Minibinder mutations against a bacterial 4-vinyl reductase (4VR) domain-containing protein

The target is a bacterial 4-vinyl reductase (4VR) domain-containing protein.

Target sequence: MNIELKPEERLAYLIIMVGGGNGLIQKIYENSDETARAMIMKLLGEYNQQIEPVMDAYGLGKDPEGVARAMMLTEDLIGCEPKGELLSVTPDEAVRKVTSCPWASSFSIETCRLLMAAMEEGVGKKYGLEIFCEQSMAGGAGHCIWKVRRKK

Starting binder: KYKEIAENYLKGMFFFAERLLKVLKKYYEKKKKKDGDKKSKKQYKTLKRLLLVMKKETTEQAEILKKID

All structures and mutation effects here are inferred from computer predictions of the complex, not measured.

Trial 1 makes M13→H, F16→Q, L47→H and L51→Y in the starting binder, the initial parent sequence. M13 touches target G21, I25 and Y47, and F16 touches target I25, L43 and L44. Both leucines meet target I28, with L47 also reaching target N31. The set is predicted to be harmful and is dropped. H13 and H47 gain hydrogen bonds, but both H13 and Q16 leave target I25, and Y51 has no lasting contact. The new bonds probably do not repay the lost hydrophobic packing.

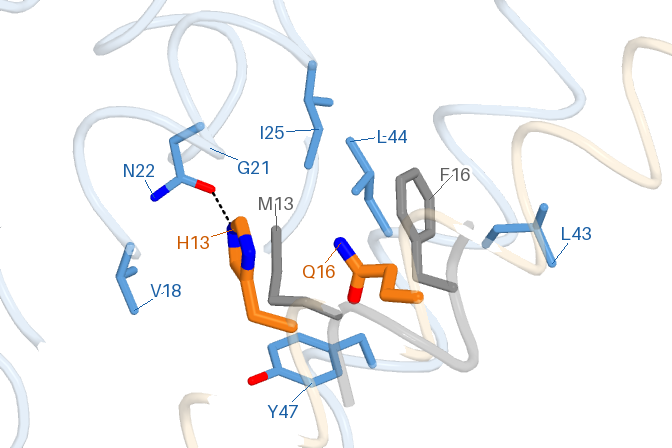
M13→H and F16→Q near target N22, I25, L44 and Y47, with old side chains gray, new ones orange and target residues blue. These views use one predicted model apiece and draw its polar contacts as dashes; the text goes by what most predictions agree on, which may be fewer bonds.

Trial 2 makes L47→R alone, replacing the leucine that rests on target I28 and N31. It is predicted to diminish binding greatly and is not kept. The variant has no reliable placement on the target; a long, charged side chain may fit poorly here.

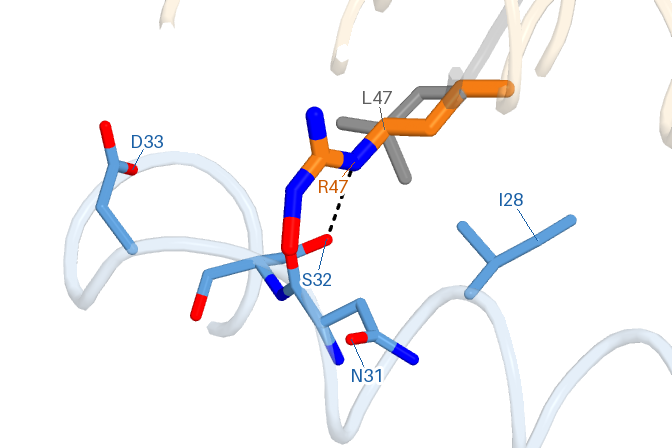
L47→R beside target I28, N31, S32 and D33.

Trial 3 combines M13→S, Q43→E, L51→A and Q61→M. M13 lies against target G21, I25 and Y47, Q43 grazes target N31 and D33, L51 meets target I28, and Q61 meets target Y13 and M17. Predicted to be very harmful, the set is discarded. No clear binding mode emerges. Shortening M13 and L51 may remove useful nonpolar surface, though neither mutation is isolated.

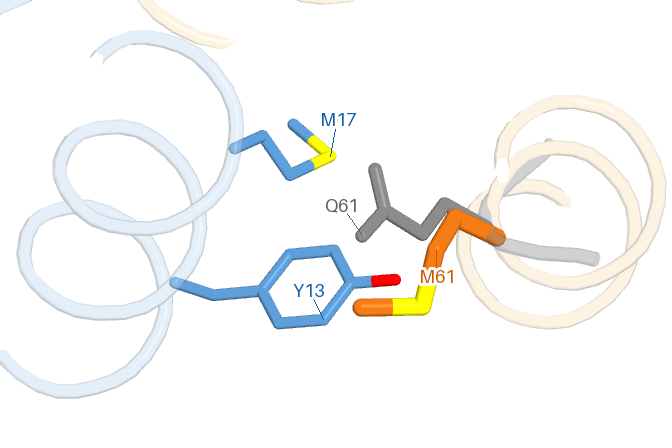
Q61→M near target Y13 and M17, with the variant overlaid on the earlier design's pose.

Trial 4 makes L47→S at the leucine touching target I28 and N31. This is predicted to boost binding, and S47 enters the parent sequence. The serine hydrogen-bonds to target N31, as does binder Q43, while binder I68 loses contact with target R10. A small polar side chain probably lets the second helix settle against the asparagine in a way that leucine and arginine cannot.

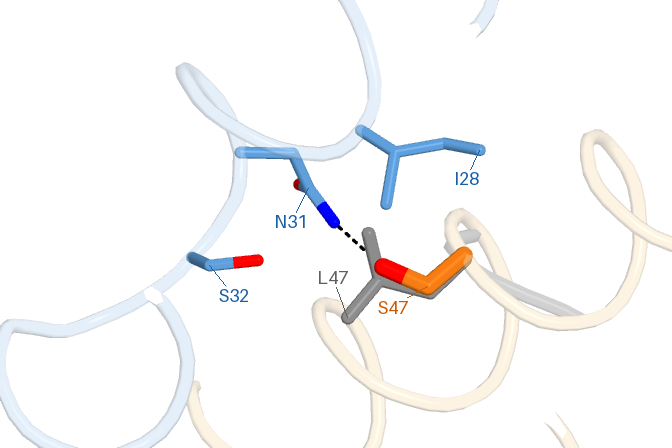
L47→S beside target I28, N31 and S32.

Trial 5 makes Y9→A, Y27→R, L51→F and I68→A. Y9 covers target M17 and V18, while Y27 hydrogen-bonds to target D33 and lies along target T35, A36 and M39. L51 touches target I28, and I68 touches target L5. The combination is predicted to diminish binding sharply and is dropped. Its position on the target is uncertain, with the loss of both tyrosine rings a plausible cause.

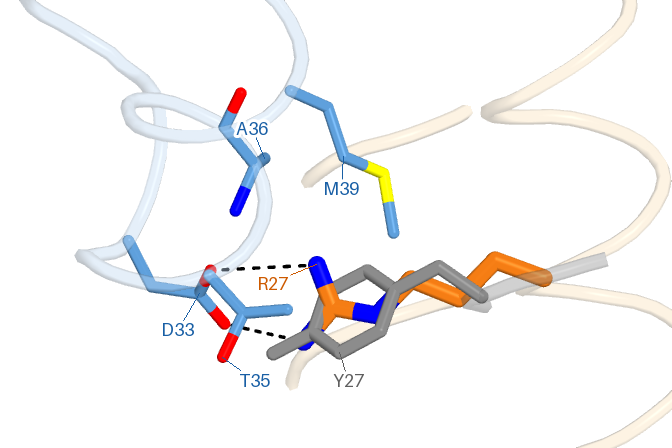
Y27→R near target D33, T35, A36 and M39.

Trial 6 makes V23→E, K41→E, Q61→N and I64→V. V23 touches target M39 and L43, Q61 now only brushes target Y13 and M17, and K41 and I64 have no consistent partner. The set is predicted to be helpful, and all four mutations join the parent sequence. N61 hydrogen-bonds to target Y13 and rests on target M17, and V64 also reaches that tyrosine. E23 only grazes target M39, and E41 stays free. A closer fit around the tyrosine may explain the gain, but no single mutation can be credited.

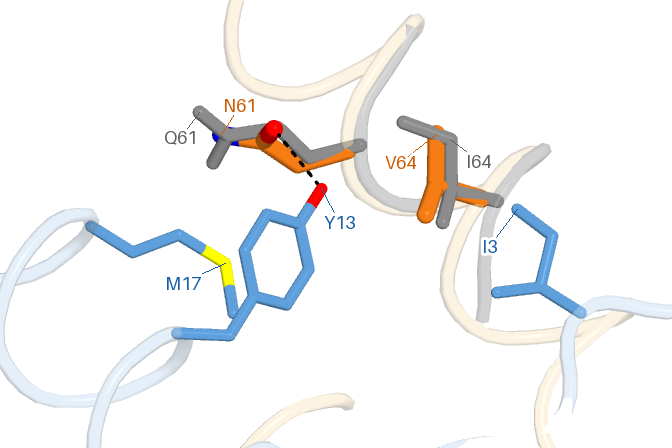
Q61→N and I64→V near target I3, Y13 and M17.

Trial 7 combines F16→N, E23→I, L50→T and N61→H. F16 sits on target I25, L43 and L44, E23 grazes target M39, L50 touches target K27 and I28, and N61 engages target Y13 and M17. The set is predicted to be very harmful and is not kept. H61 preserves the hydrogen bond, and I23 and T50 both find packing, but N16 leaves target I25 and L44. The missing phenyl ring is a likely contributor.

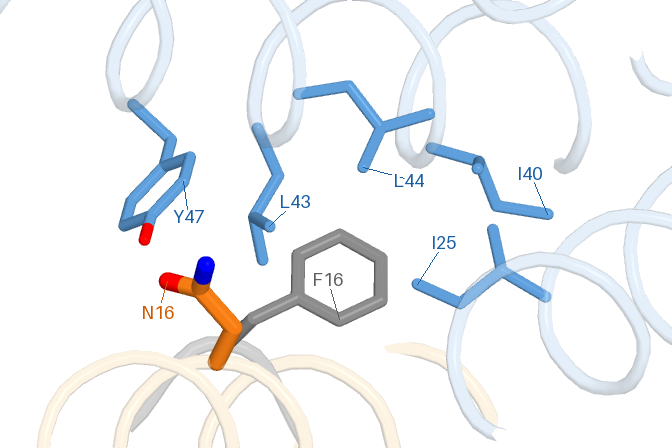
F16→N among target I25, I40, L43, L44 and Y47.

Trial 8 makes Q43→H, where both the side chain and backbone of the glutamine hydrogen-bond to target N31. The mutation is predicted to diminish binding, so Q43 stays. H43 keeps only the bond from its own backbone, perhaps because the stiffer ring cannot reach as the flexible amide does.

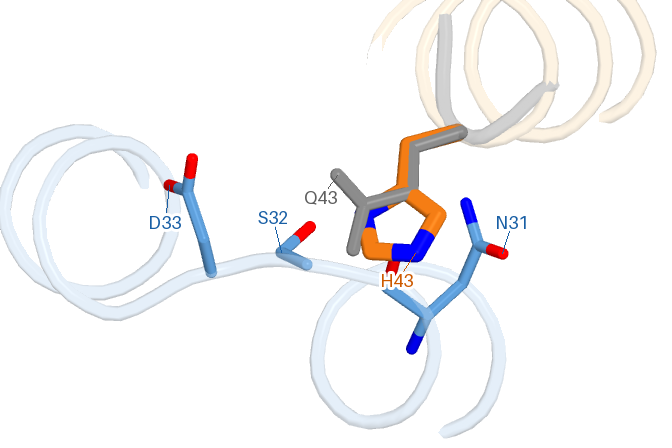
Q43→H beside target N31, S32 and D33.

Trial 9 makes E57→Y at a glutamate that just reaches target L24. Tyrosine is predicted to be strongly harmful and is dropped. It hydrogen-bonds to the backbone of target I16, but binder M13, K67 and I68 lose their packing against target I25, I3 and Y13, respectively. Making room for the ring may loosen the fit elsewhere.

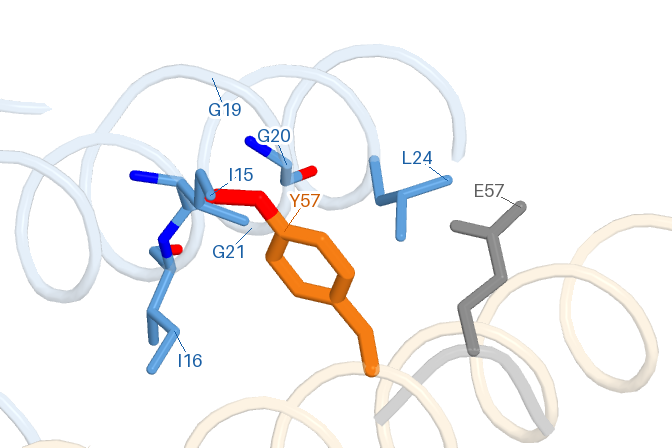
E57→Y near target I16, G21 and L24.

Trial 10 makes R19→E, E23→D, K31→R and E57→M. R19 rests on target L43 and forms a salt bridge with target E46, K31 pairs with target D33, and E23 and E57 skim target M39 and L24. Together the mutations are predicted to diminish binding greatly, and none is kept. R31 retains its salt bridge, whereas E19 keeps only its packing, and binder K67 and I68 lose some of theirs. Repulsion between E19 and target E46 may contribute.

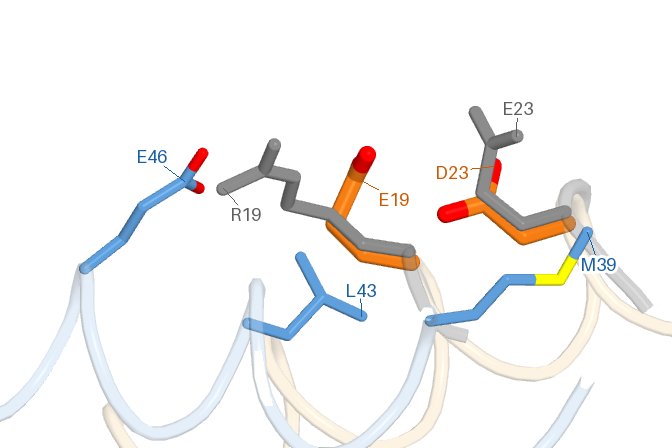
R19→E and E23→D near target M39, L43 and E46.

Trial 11 combines R19→I, L50→E, K67→M and D69→E. R19 contacts target L43 and E46, L50 target K27 and I28, and K67 target I3. D69 hydrogen-bonds to target N2 and R10, close to the like charge of target E4. The set is predicted to be very harmful and is discarded. There is no dependable complex to inspect, but a carboxylate against nonpolar target I28 could be costly.

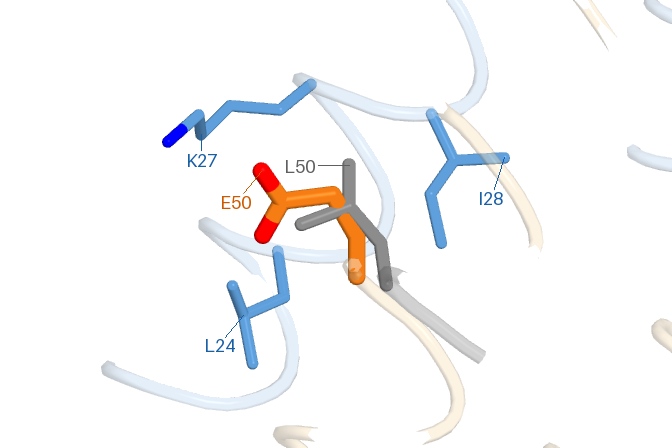
L50→E near target L24, K27 and I28.

Trial 12 makes F16→N alone, removing the ring that sits on target I25, L43 and L44. This is predicted to diminish binding severely, and F16 stays. N16 merely brushes target L43 and Y47, and binder L10, M13 and M54 lose contacts, despite some gains elsewhere. This hydrophobic patch appears to need a large nonpolar partner, which could also account for trial 7.

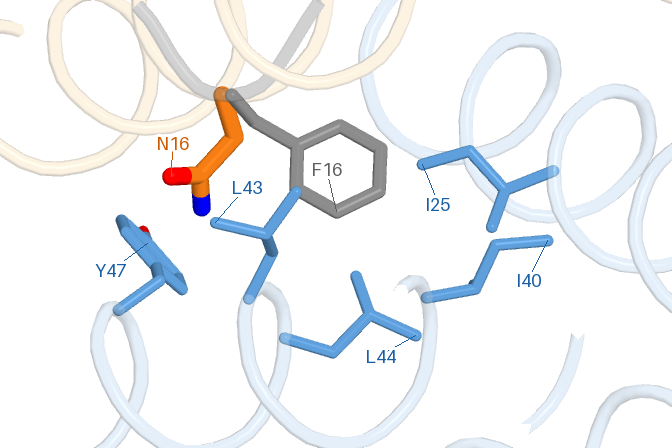
F16→N with target I25, I40, L43, L44 and Y47.

Trial 13 makes F16→E, L50→F, E57→S and V64→A. F16 covers that same patch, L50 touches target K27 and I28, E57 grazes target L24, and V64 meets target Y13. Predicted to be highly harmful, the set is dropped. The binder cannot be placed with confidence. A charge in place of F16 is the natural suspect, though the other mutations may add to the effect.

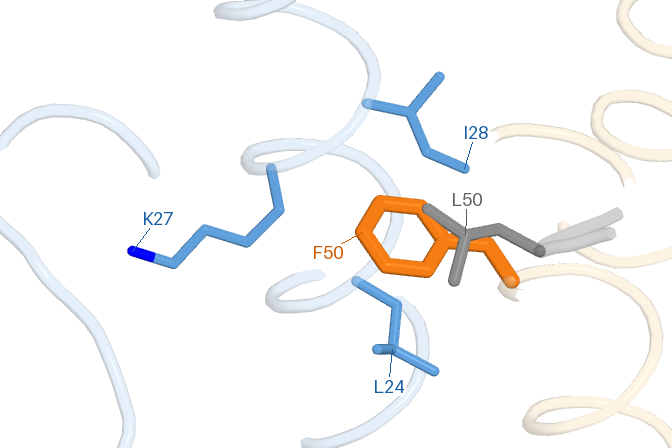
L50→F near target L24, K27 and I28.

Trial 14 combines Y9→L, L20→R, N61→M and I68→F. Y9 lies on target M17 and V18, L20 on target I40 and L43, and I68 on target L5 and Y13, while N61 hydrogen-bonds to target Y13. The mutations are predicted to diminish binding greatly and are not kept. No trustworthy arrangement results. Arginine would bring charge to a nonpolar surface, and methionine cannot reproduce the asparagine's hydrogen bond; either may matter.

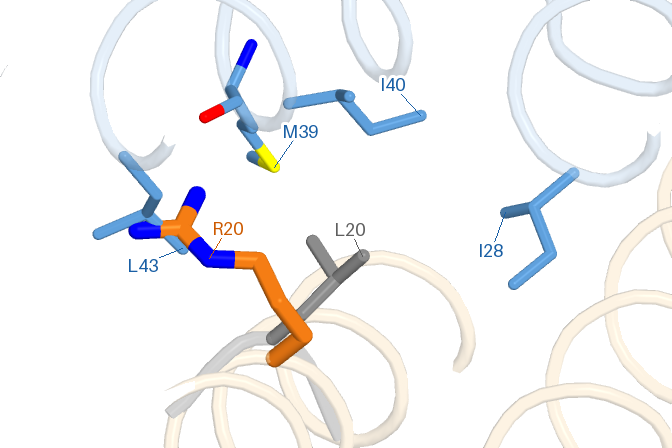
L20→R near target I28, M39, I40 and L43, with the variant overlaid on the earlier design's pose.

Trial 15 makes Y9→V, V53→L, N61→F and V64→T. Y9 touches target M17 and V18, V53 skims target L24, and N61 and V64 engage target Y13. The set is predicted to be harmful, leaving the parent sequence unchanged. V9 meets target L14 instead, L53 rests on target L24, F61 packs without a hydrogen bond, and T64 loses steady contact. The new packing apparently fails to offset these losses and others at binder M13, L50 and I68.

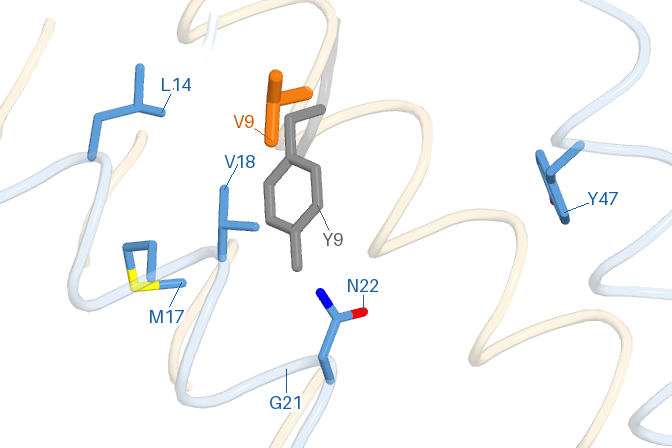
Y9→V near target L14, M17 and V18.

Trial 16 makes M54→Q at a methionine lying against target L24. It is predicted to diminish binding sharply and is dropped. Q54 still touches that leucine, yet binder Q43 and S47 lose their hydrogen bonds to target N31. A polar amide on this nonpolar surface may disturb the seating of the second helix.

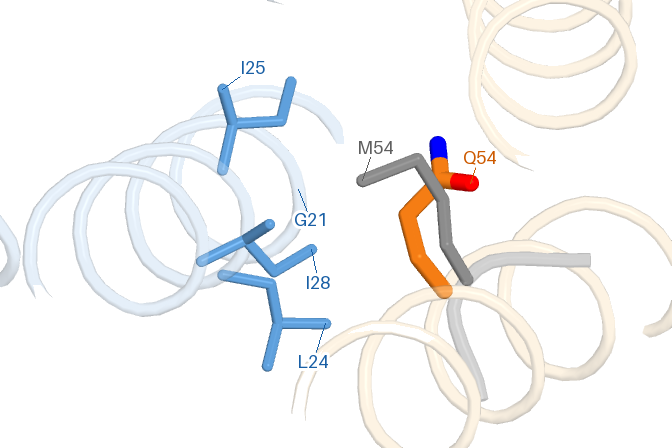
M54→Q near target G21, L24, I25 and I28.

Trial 17 makes L65→V at a leucine with no lasting target contact. Valine is predicted to be helpful and joins the parent sequence. It lightly touches target Y13 and M17, and binder N61 now packs against the tyrosine. The shorter side chain may allow a closer approach, though these small changes explain the gain only weakly.

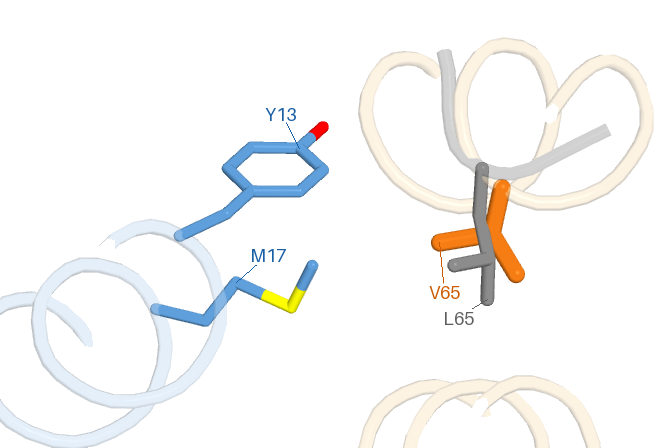
L65→V near target Y13 and M17.

Trial 18 makes S47→P at the serine that hydrogen-bonds to target N31. Proline is predicted to be very harmful, so S47 stays. P47 touches the asparagine without bonding to it, and the binder shifts, its Y2 moving from target R10 to target L77. Small size alone seems insufficient, since proline donates no hydrogen bond and can distort a helix.

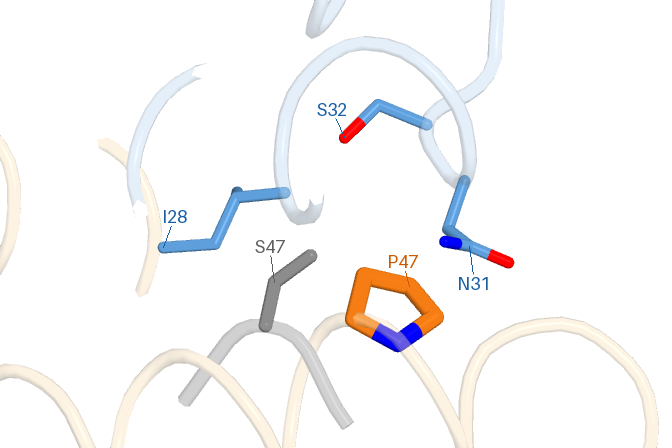
S47→P beside target I28, N31 and S32.

Trial 19 makes R19→A at the arginine that rests on target L43 and pairs with target E46. The mutation is predicted to be harmless but brings no clear gain, and the parent sequence keeps R19. A19 still touches target L43, suggesting that the salt bridge adds little and that its loss alone does not explain trials 10 and 11.

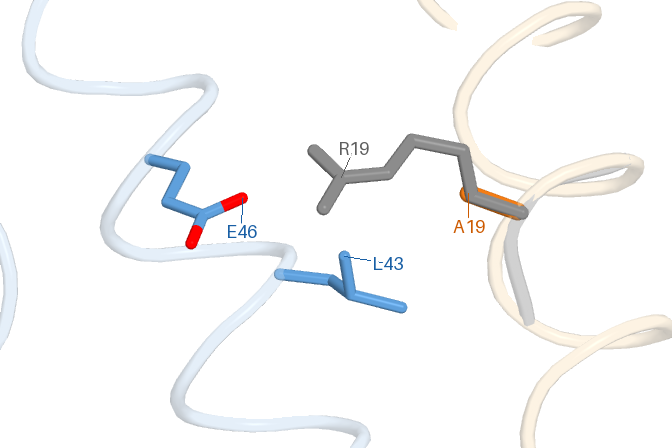
R19→A near target L43 and E46.

The best design is the parent sequence from trial 17, carrying V23→E, K41→E, L47→S, Q61→N, I64→V and L65→V. Together these are predicted to boost binding greatly over the start, with a confidently modelled interface.

Final binder: KYKEIAENYLKGMFFFAERLLKELKKYYEKKKKKDGDKKSEKQYKTSKRLLLVMKKETTENAEVVKKID

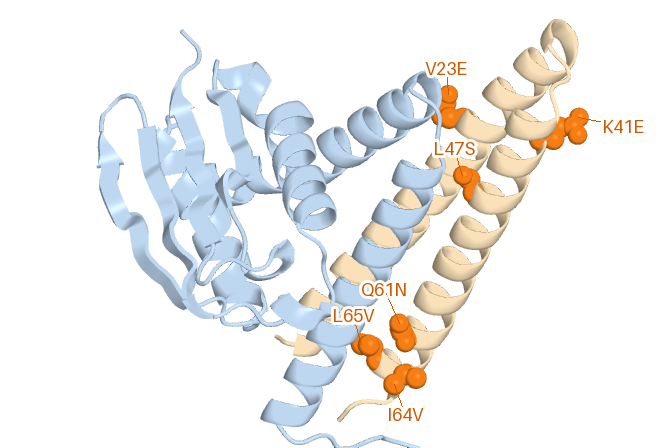
The final complex, with the target pale blue, the binder pale orange and side chains that differ from the start as orange spheres.

The predictions favor a binder with a hydrophobic center and well-placed hydrogen bonds on either side. Single mutations support a large nonpolar side chain at binder position 16, against target I25, L43 and L44, and methionine at 54, against target L24. They also favor a small hydrogen-bonding residue at 47 and glutamine at 43, both facing target N31, and valine over leucine at 65.

Evidence from combined mutations is weaker. It favors keeping binder Y9, M13, L20, Y27, L50 and L51 for packing, with N61 and V64 against target Y13. The salt bridge from binder R19 appears optional. The predictions disfavor polar replacements at binder positions 16 and 54, arginine or proline at 47, histidine at 43 and a bulky tyrosine at 57.